The target is bacterial 2-amino-4-hydroxy-6-hydroxymethyldihydropteridine pyrophosphokinase, an enzyme of folate synthesis. Its site combines acidic and aromatic residues on strands and helices with loops rich in arginine and proline.

Target sequence: MKRSGPGRTGATHAPVRAFVALGSNLGQPVATLRTAFEALDRLPDTRVVARSALYRTAPVGVRGQPDFFNAVAALDTALPARALLDALFAIEAQFGRTRAYPQAPRTLDLDLLLYDDGTVTEPGLEIPHPRMHLRAFVLVPLAEIAPAATIPGRGRVADLLPGVRDQTIERLPD

Starting nanobody (VHH): DVQLQESGGGLVQAGGSLRLSCAASGSVSSFLSMGWWRQAPGKEREFVARIRRTGSTQLADSVKGRFTISIDSAENTLALQMNRLKPEDTAVYYCFAVSGSDYWGQGTQVTVSS

This is the structural model for those sequences.
């Protein structure tokens, strides 16, 4: 394996696989998620290598609230994990700026789920995402695009799916 | 139809702590995200903190390390724990929630005396 040179080229490295969860239930959620995939693909030193279908879930226990829409993207990125997370925050902020006033709440949530096979626990950066294994709206789209994926410390995504089968989720047509 | 009601504001000395709560008429799990904005006199409303449906959080740089945002599912409330308060934290604090629309509370005053 090659080592990067100390200090001269910055923090870039050979691309690694990362996974990002996308969520929206405000405005035009389907269009928002499709636009978010394109924004992810335009990140520096990064490309989207797989996109899940969009998935719909109902709000728990309340009629009249809009459905949630979710997806997962697989990325190949040479960005360090912290830089990738900061870039995700910048994308979310852009979706807030298109609303009625400055700094409006965002119409899009992006969550860094996995970064290579690594583990990180730092303020504001937790990899694997500490609750990703608890939600069908994360695990189902992830399993679609990465059926062999594992979550460090928790096992294969395929083996975790039965634990979330009671969470109703609908795959939207392609 | 969604109503948000803040509580826990008040007067506190610099260096002190305060806990804000936000009660929601719907389930706190029904929102894409919930959070807090604040507005100081003569300034625009600014972001403080939010919590996503996944449970991940984001805080403004000015409050990182001092404020913590959380959801209490048993009480169906959003909380903001504010520690090591500074006079610059003096503002009206608004709860917000996102689900199909933006929902805002009426605000609660926090005043930090030097």
């Amino acid at each position: 394996m090659k080592r990067s040179g100390p200090g001269r080229t910055g923090a870039t490295h050979a691309p690694v696989r990362a996974f990002v969860a996308l969520g929206s239930n405000l405005g035009q959620p389907v269009a928002t998620l499709r636009t978010a995939f394109e924004a992810l693909d335009r990140l520096p030193d990064t490309r989207v290598v797989a996109r899940s279908a969009l998935y719909r879930t109902a709000p728990v226990g309340v009629r009249g609230q809009p459905d949630f829409f979710n997806a997962v993207a697989a990325l190949d990125t040479a960005l360090p994990a912290r830089a990738l997370l900061d870039a995700l925050f910048a994308i979310e902020a852009q979706f807030g700026r298109t609303r009625a006033y400055p700094q409006a709440p965002r119409t899009l949530d992006l969550d860094l789920l996995l970064y290579d096979d690594g583990t990180v626990t730092e303020p504001g950066l937790e990899i694997p995402h500490p609750r990703m294994h608890l939600r069908a709206f994360v695990l189902v789209p992830l399993a679609e695009i990465a059926p062999a994926a594992t979550i460090p410390g928790r096992g294969r995504v395929a083996d975790l799916l039965p634990g979330v089968r009671d969470q109703t989720i609908e795959r939207l047509p392609d | 139809d969604v109503q948000l009601q803040e509580s826990g504001g008040g007067l506190v000395q610099a260096g002190g702590s305060l806990r804000l709560s936000c009660a929601a008429s719907g389930s706190v799990s029904s929102f894409l995200s919930m959070g807090w904005w604040r507005q100081a006199p003569g300034k625009e409303r600014e972001f403080v903190a939010r919590i996503r449906r996944t449970g991940s959080t984001q805080l403004a740089d000015s409050v990182k390390g001092r404020f913590t945002i959380s959801i209490d599912s048993a009480e169906n409330t959003l909380a903001l724990q504010m520690n090591r308060l500074k006079p610059e934290d003096t503002a009206v604090y608004y709860c917000f929630a996102v689900s199909g629309s933006d929902y805002w509370g009426q605000g609660t005053q926090v005043t930090v005396s030097s």

Nothing here is measured: structures and outcomes alike are computed predictions. Numbering runs sequentially along each chain, not by an antibody scheme. Each mutant edits the reference, the best binder so far, and is compared with it.

The first mutant is Ser56Glu + Gly100Ile. Binder Ser56, in CDR2, hydrogen-bonds to target Asp111, while Gly100, in CDR3, bonds backbone to backbone with target Asn25. The pair is expected to weaken the complex and is dropped. The mutant cannot be placed reliably, so the cause stays open.

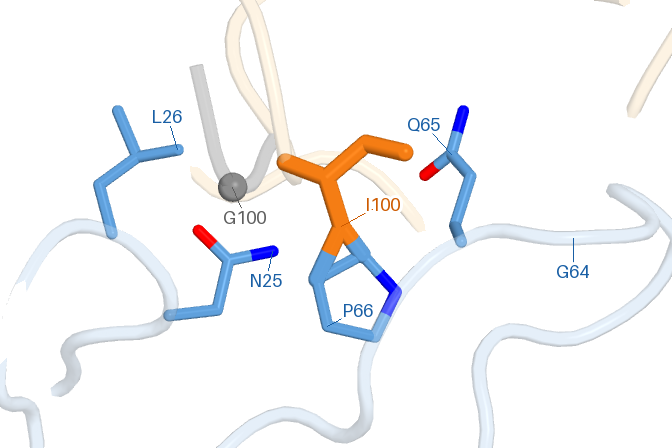
Gly100Ile near target Asn25 and Gln65, with the old residue gray, the new one orange and the target's residues blue. Only one of the repeated predictions is pictured each time, with dashes for its possible hydrogen bonds; the text goes by what most predictions agree on, which may be fewer bonds.

Arg50Met + Thr54Tyr changes CDR2, where Arg50 forms salt bridges with target Glu92 and Asp109, and Thr54 meets target Asp111, Arg131 and Phe137. This pair tends to worsen predicted binding. No dependable pose emerges; lost charge pairing or a crowded tyrosine could be responsible.

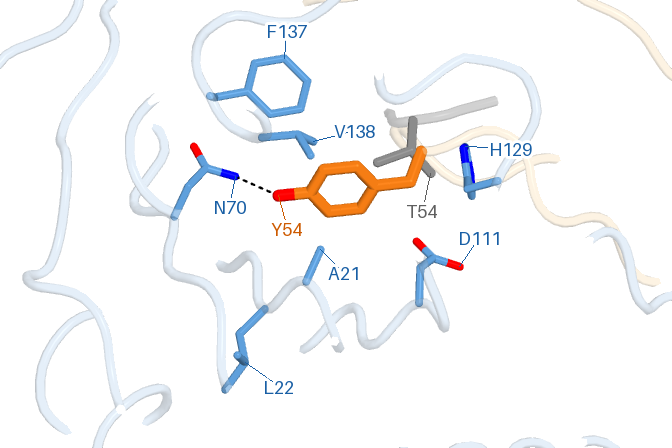
Thr54Tyr near target Asp111, His129 and Phe137.

In Ser27Asn + Val98Ile, the old CDR1 serine grazes target Val62, and the CDR3 valine rests on target Leu26 and Pro105. Under these edits, computed affinity holds steady and the reference stays. Binder Asn27 remains peripheral, while Ile98 keeps only the contact with target Leu26, suggesting some tolerance here.

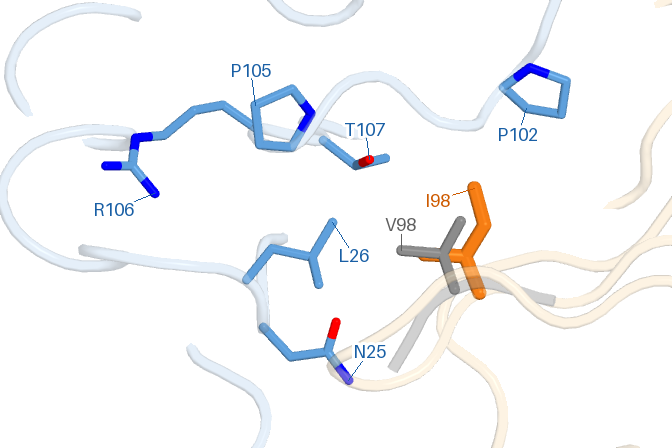
Val98Ile near target Leu26 and Pro105.

Ser33Glu + Asp102Glu replaces a CDR1 serine that skims target Asp109 and a CDR3 aspartate that pairs with target Arg99 and touches Pro105. After these edits, the binder is predicted to hold on more tightly, and it becomes the reference. Binder Glu33 meets target Pro105, while Glu102 keeps the salt bridge and adds a hydrogen bond to target Tyr101. Longer reach may help, but neither edit is isolated, and binder Arg50 also loses its bridge to target Glu92.

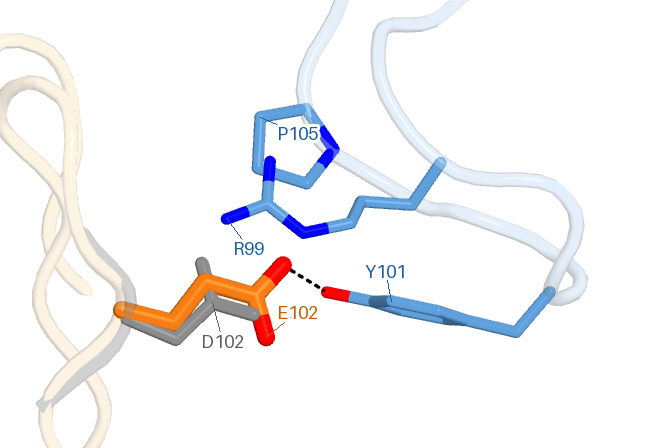
Asp102Glu near target Arg99, Tyr101 and Pro105, with the old binder laid onto the new pose.

In Ser29Asp + Arg53Gly, the CDR1 serine has no steady partner, while the CDR2 arginine hydrogen-bonds to target Thr57, Asn70 and Arg135 and lies against Phe68 and Phe137. The edits are expected to weaken the complex greatly. Placement becomes uncertain, plausibly because glycine cannot replace the arginine's side-chain contacts.

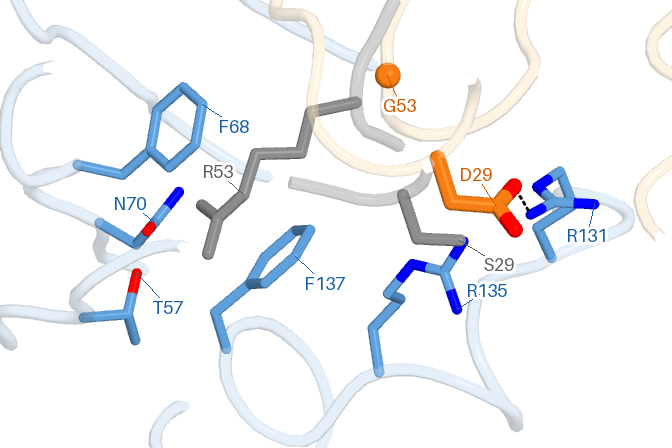
Ser29Asp + Arg53Gly near target Thr57, Phe68, Asn70 and Phe137.

Consider Gly26Ala + Gly100Ala, where the CDR1 glycine brushes target Gly61 and Val62 and the CDR3 glycine's backbone bonds to target Asn25. Modelled binding worsens sharply, and the pose is unresolved. Even a methyl group may be too much at binder position 100, although position 26 could contribute.

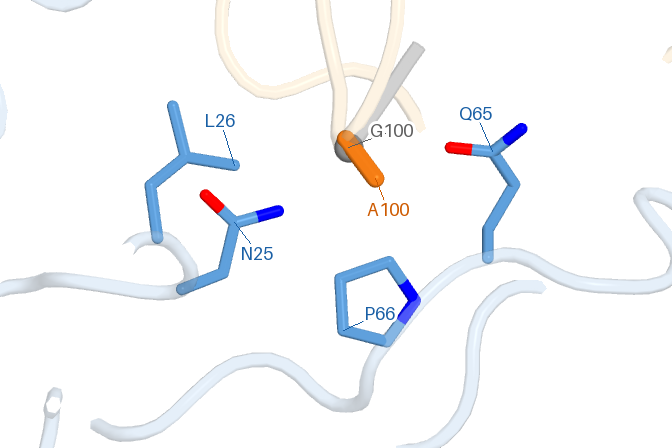
Gly100Ala near target Asn25, Leu26 and Gln65.

Ser29Leu + Ser99Thr alters the unengaged CDR1 serine and a CDR3 serine lying against target Gln65. Under these edits, predicted affinity is about unchanged, and neither is kept. Binder Leu29 reaches target Arg135 and Thr99 stays against target Gln65, apparently with little net benefit.

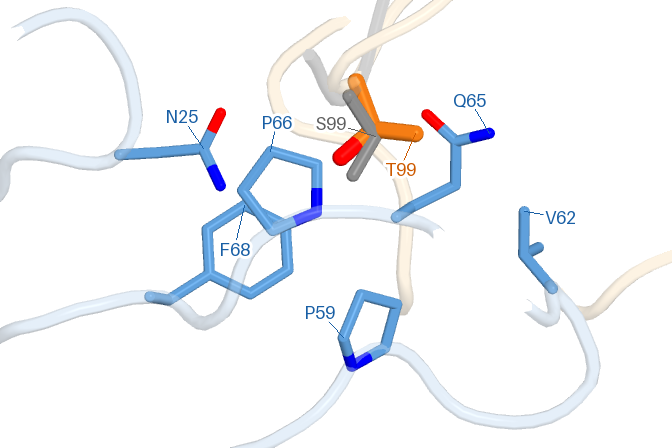
Ser99Thr near target Val62, Gln65 and Phe68.

Gly100Arg + Ser101Leu changes CDR3 neighbours: the glycine bonded to target Asn25 and a serine just within reach of target Gln65. Afterwards, the binder is expected to hold on far more loosely than the reference. Its position is unclear; bulky side chains may distort this loop.

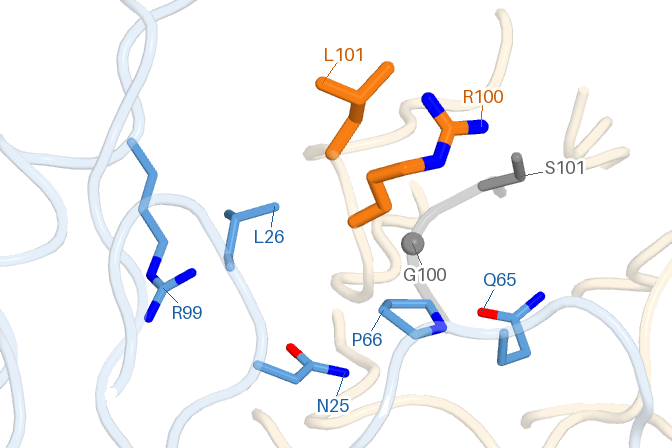
Gly100Arg + Ser101Leu near target Asn25, Gln65 and Arg99.

Ser29Arg + Arg52Phe replaces the free CDR1 serine and a CDR2 arginine that bridges to target Glu92 and Asp109. A much weaker complex is predicted, with no trustworthy pose. Phenylalanine cannot pair with those acids, a likely cause, though the added CDR1 charge is not excluded.

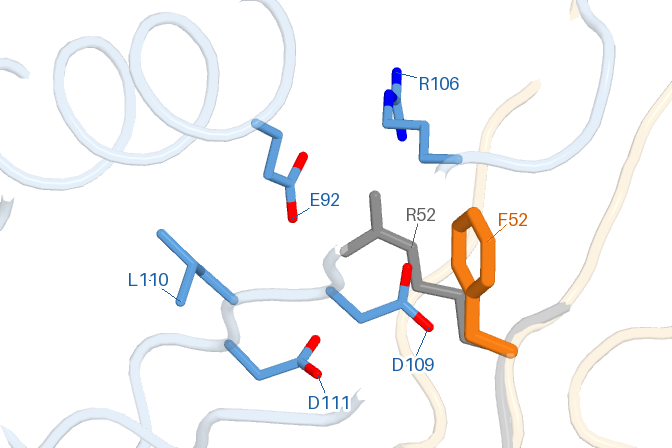
Arg52Phe near target Glu92, Arg106 and Asp109, laid onto the earlier design's pose.

Consider Ser30Gly + Tyr103Trp. The CDR1 serine contacts target Pro59 and bonds to the Val60 backbone, and the CDR3 tyrosine hydrogen-bonds to target Gln65. Computed binding improves, and both edits carry forward. Binder Gly30 makes only faint contact, while Trp103 covers target Val62 and Gln65. The broader ring may pack better, or glycine may relax CDR1.

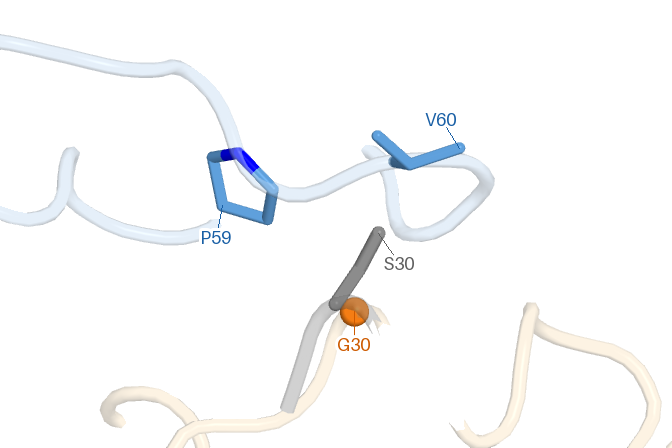
Ser30Gly near target Pro59 and Val60.

In Arg53Asn + Phe96Leu, the arginine engages target Thr57, Phe68, Asn70 and Phe137, and the CDR3 phenylalanine rests on target Pro105. Under these edits, predicted affinity falls steeply. The new contacts cannot be assigned, but the smaller side chains may fall short of their partners.

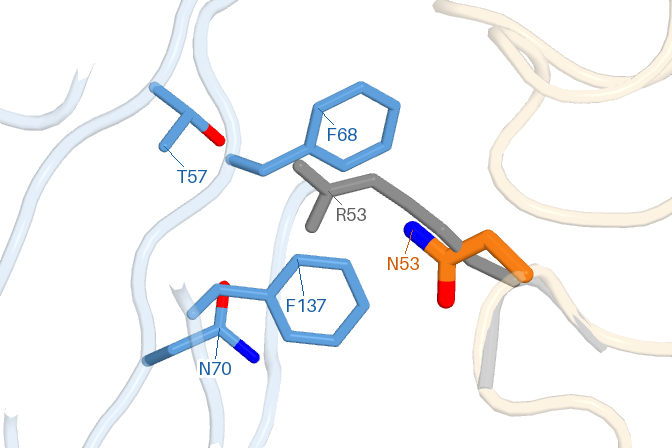
Arg53Asn near target Thr57, Phe68, Asn70 and Phe137, laid onto the earlier design's pose.

Phe31Asp + Arg53Ile removes that same arginine and a CDR1 ring touching target Val62. After these edits, the modelled hold is far looser than the reference's, and no clear pose forms. Hydrophobic bulk alone may not replace the arginine's reach and hydrogen bonds, though the aspartate could also hurt.

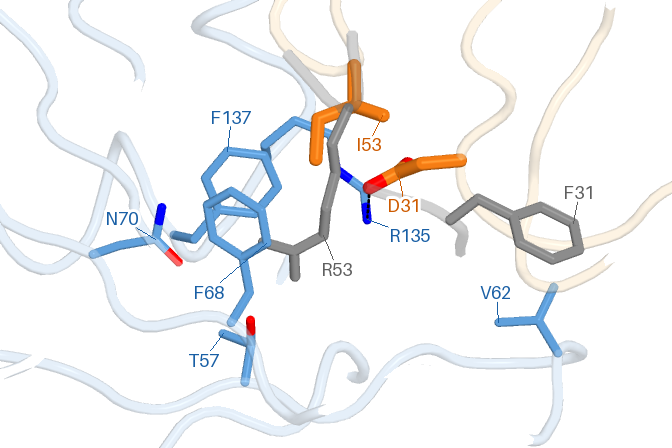
Phe31Asp + Arg53Ile near target Val62, Phe68, Asn70 and Phe137.

Gly55Ala + Glu102Ile changes a CDR2 glycine grazing target Arg131 and the glutamate that engages target Arg99 and Tyr101. The pair is expected to weaken the complex severely. The geometry is uncertain, but isoleucine's inability to make the glutamate's polar bonds is a plausible explanation.

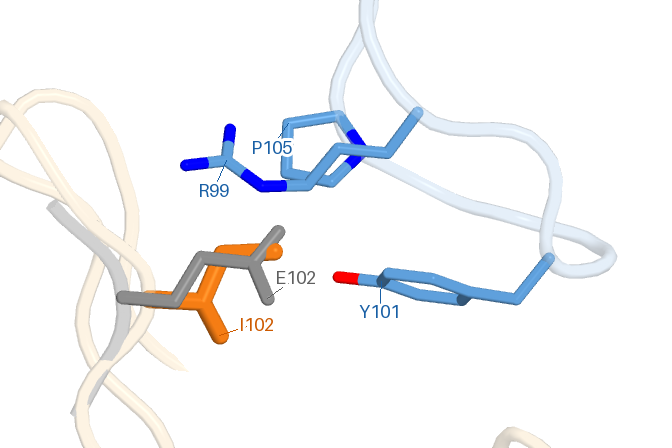
Glu102Ile near target Arg99, Tyr101 and Pro105, laid onto the earlier design's pose.

Consider Gly26Ser + Ser99Ile, where the glycine skims target Gly61 and the serine contacts target Gln65. Predicted binding improves, making this the reference. Binder Ser26 stays peripheral, whereas Ile99 nestles among target Pro59, Val62, Gln65, Pro66 and Phe68. Filling this largely nonpolar pocket, which threonine does not span, is the likelier reason, although the edits are not separated.

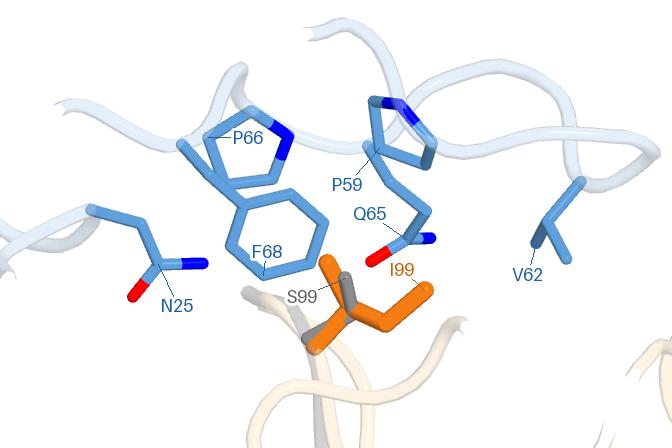
Ser99Ile near target Pro59, Val62, Gln65, Pro66 and Phe68.

Ser101Asp edits a CDR3 serine that now hydrogen-bonds to target Gln65 through backbone and side chain. Under this edit, computed affinity goes up, and it is kept. The aspartate preserves those bonds and adds packing against the glutamine. Its charge may also suit nearby target Arg99, though no salt bridge appears.

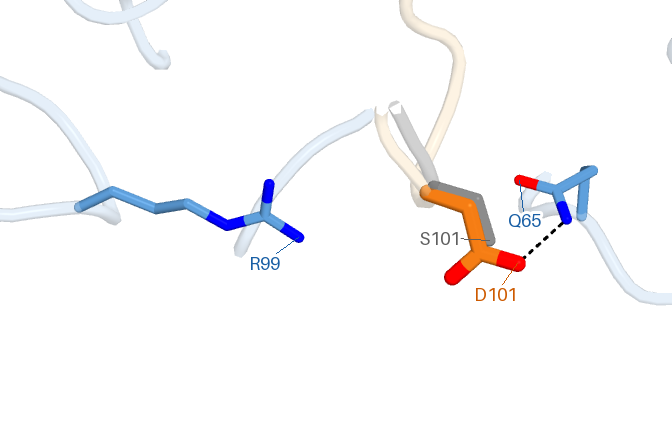
Ser101Asp near target Gln65 and Arg99.

Thr54Pro replaces the CDR2 threonine that hydrogen-bonds to target Asp111 and lies against Phe137. After this edit, the binder is predicted to hold on much more loosely than the reference. It has no settled pose; proline lacks the hydroxyl and may also strain the loop.

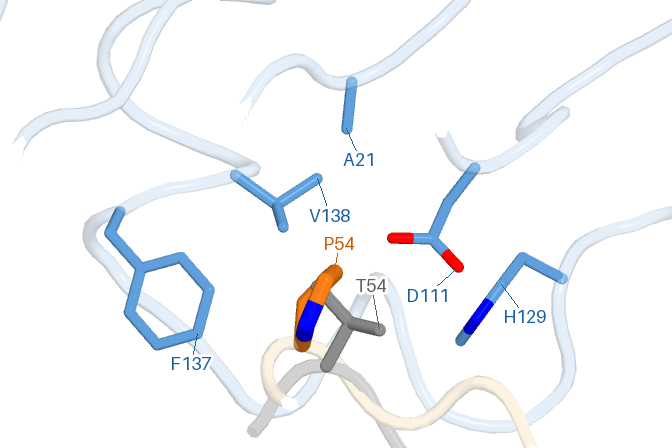
Thr54Pro near target Asp111, His129 and Phe137, laid onto the earlier design's pose.

Gly100Gln changes the glycine whose backbone now bonds to target Gln65 and Arg99. This edit alone is expected to weaken the complex greatly. No reliable pose results, as in the isoleucine, alanine and arginine mutants, suggesting that this position needs glycine's small size or backbone freedom.

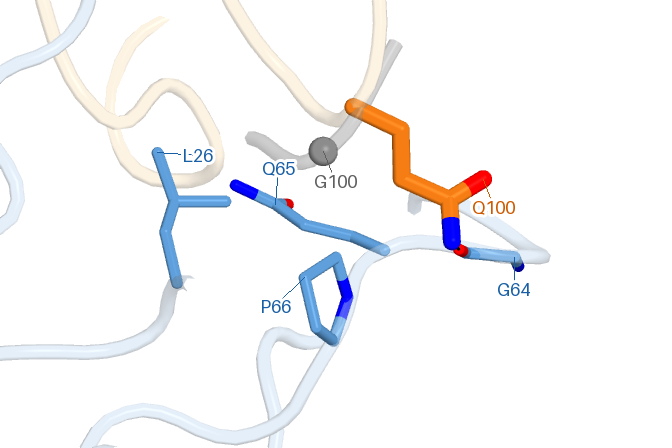
Gly100Gln near target Leu26, Gly64, Gln65 and Pro66.

Consider Glu33Tyr, at the CDR1 glutamate resting on target Pro105. Modelled binding becomes far worse, with no credible placement. The ring may not fit where serine and glutamate do, but the contacts do not settle this.

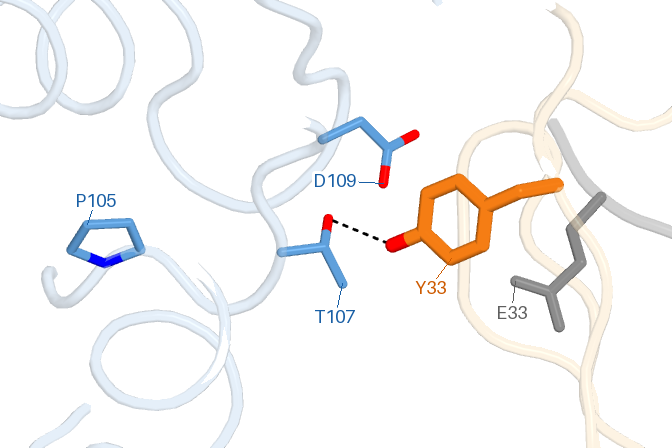
Glu33Tyr near target Pro105, Thr107 and Asp109.

The best design overall carries Gly26Ser + Ser30Gly + Ser33Glu + Ser99Ile + Ser101Asp + Asp102Glu + Tyr103Trp. It is predicted to bind far better than the start, with a confidently modelled interface.

Final sequence: DVQLQESGGGLVQAGGSLRLSCAASSSVSGFLEMGWWRQAPGKEREFVARIRRTGSTQLADSVKGRFTISIDSAENTLALQMNRLKPEDTAVYYCFAVIGDEWWGQGTQVTVSS

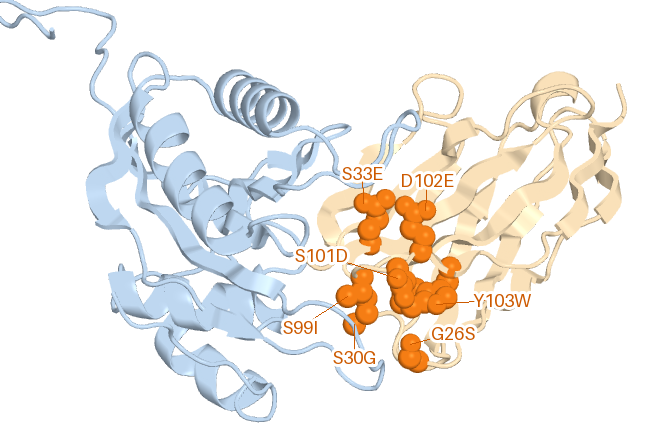
The whole final complex, with the target pale blue, the binder pale orange and side chains that differ from the start as orange spheres.

The predictions favor a binder that preserves its polar CDR2: Arg52 against target Glu92 and Asp109, Arg53 reaching target Asn70 across Phe68 and Phe137, and small hydroxyl residues at 54 and 56 for target Asp111. In CDR3, they favor hydrophobic Ile99 in the pocket by target Pro59 and Phe68, glycine at 100, Asp101 beside target Gln65, Glu102 for target Arg99 and Tyr101, and a broad ring at 103 over target Val62. Binder Glu33, Phe96 and Val98 surround target Pro105. Of the retained edits, only Ser101Asp is tested alone.

The clearest things to avoid in the binder are a side chain at 100, proline at 54 and tyrosine at 33. On the less direct evidence of paired edits, the predictions also disfavor removing the charged side chains at 52, 53 and 102.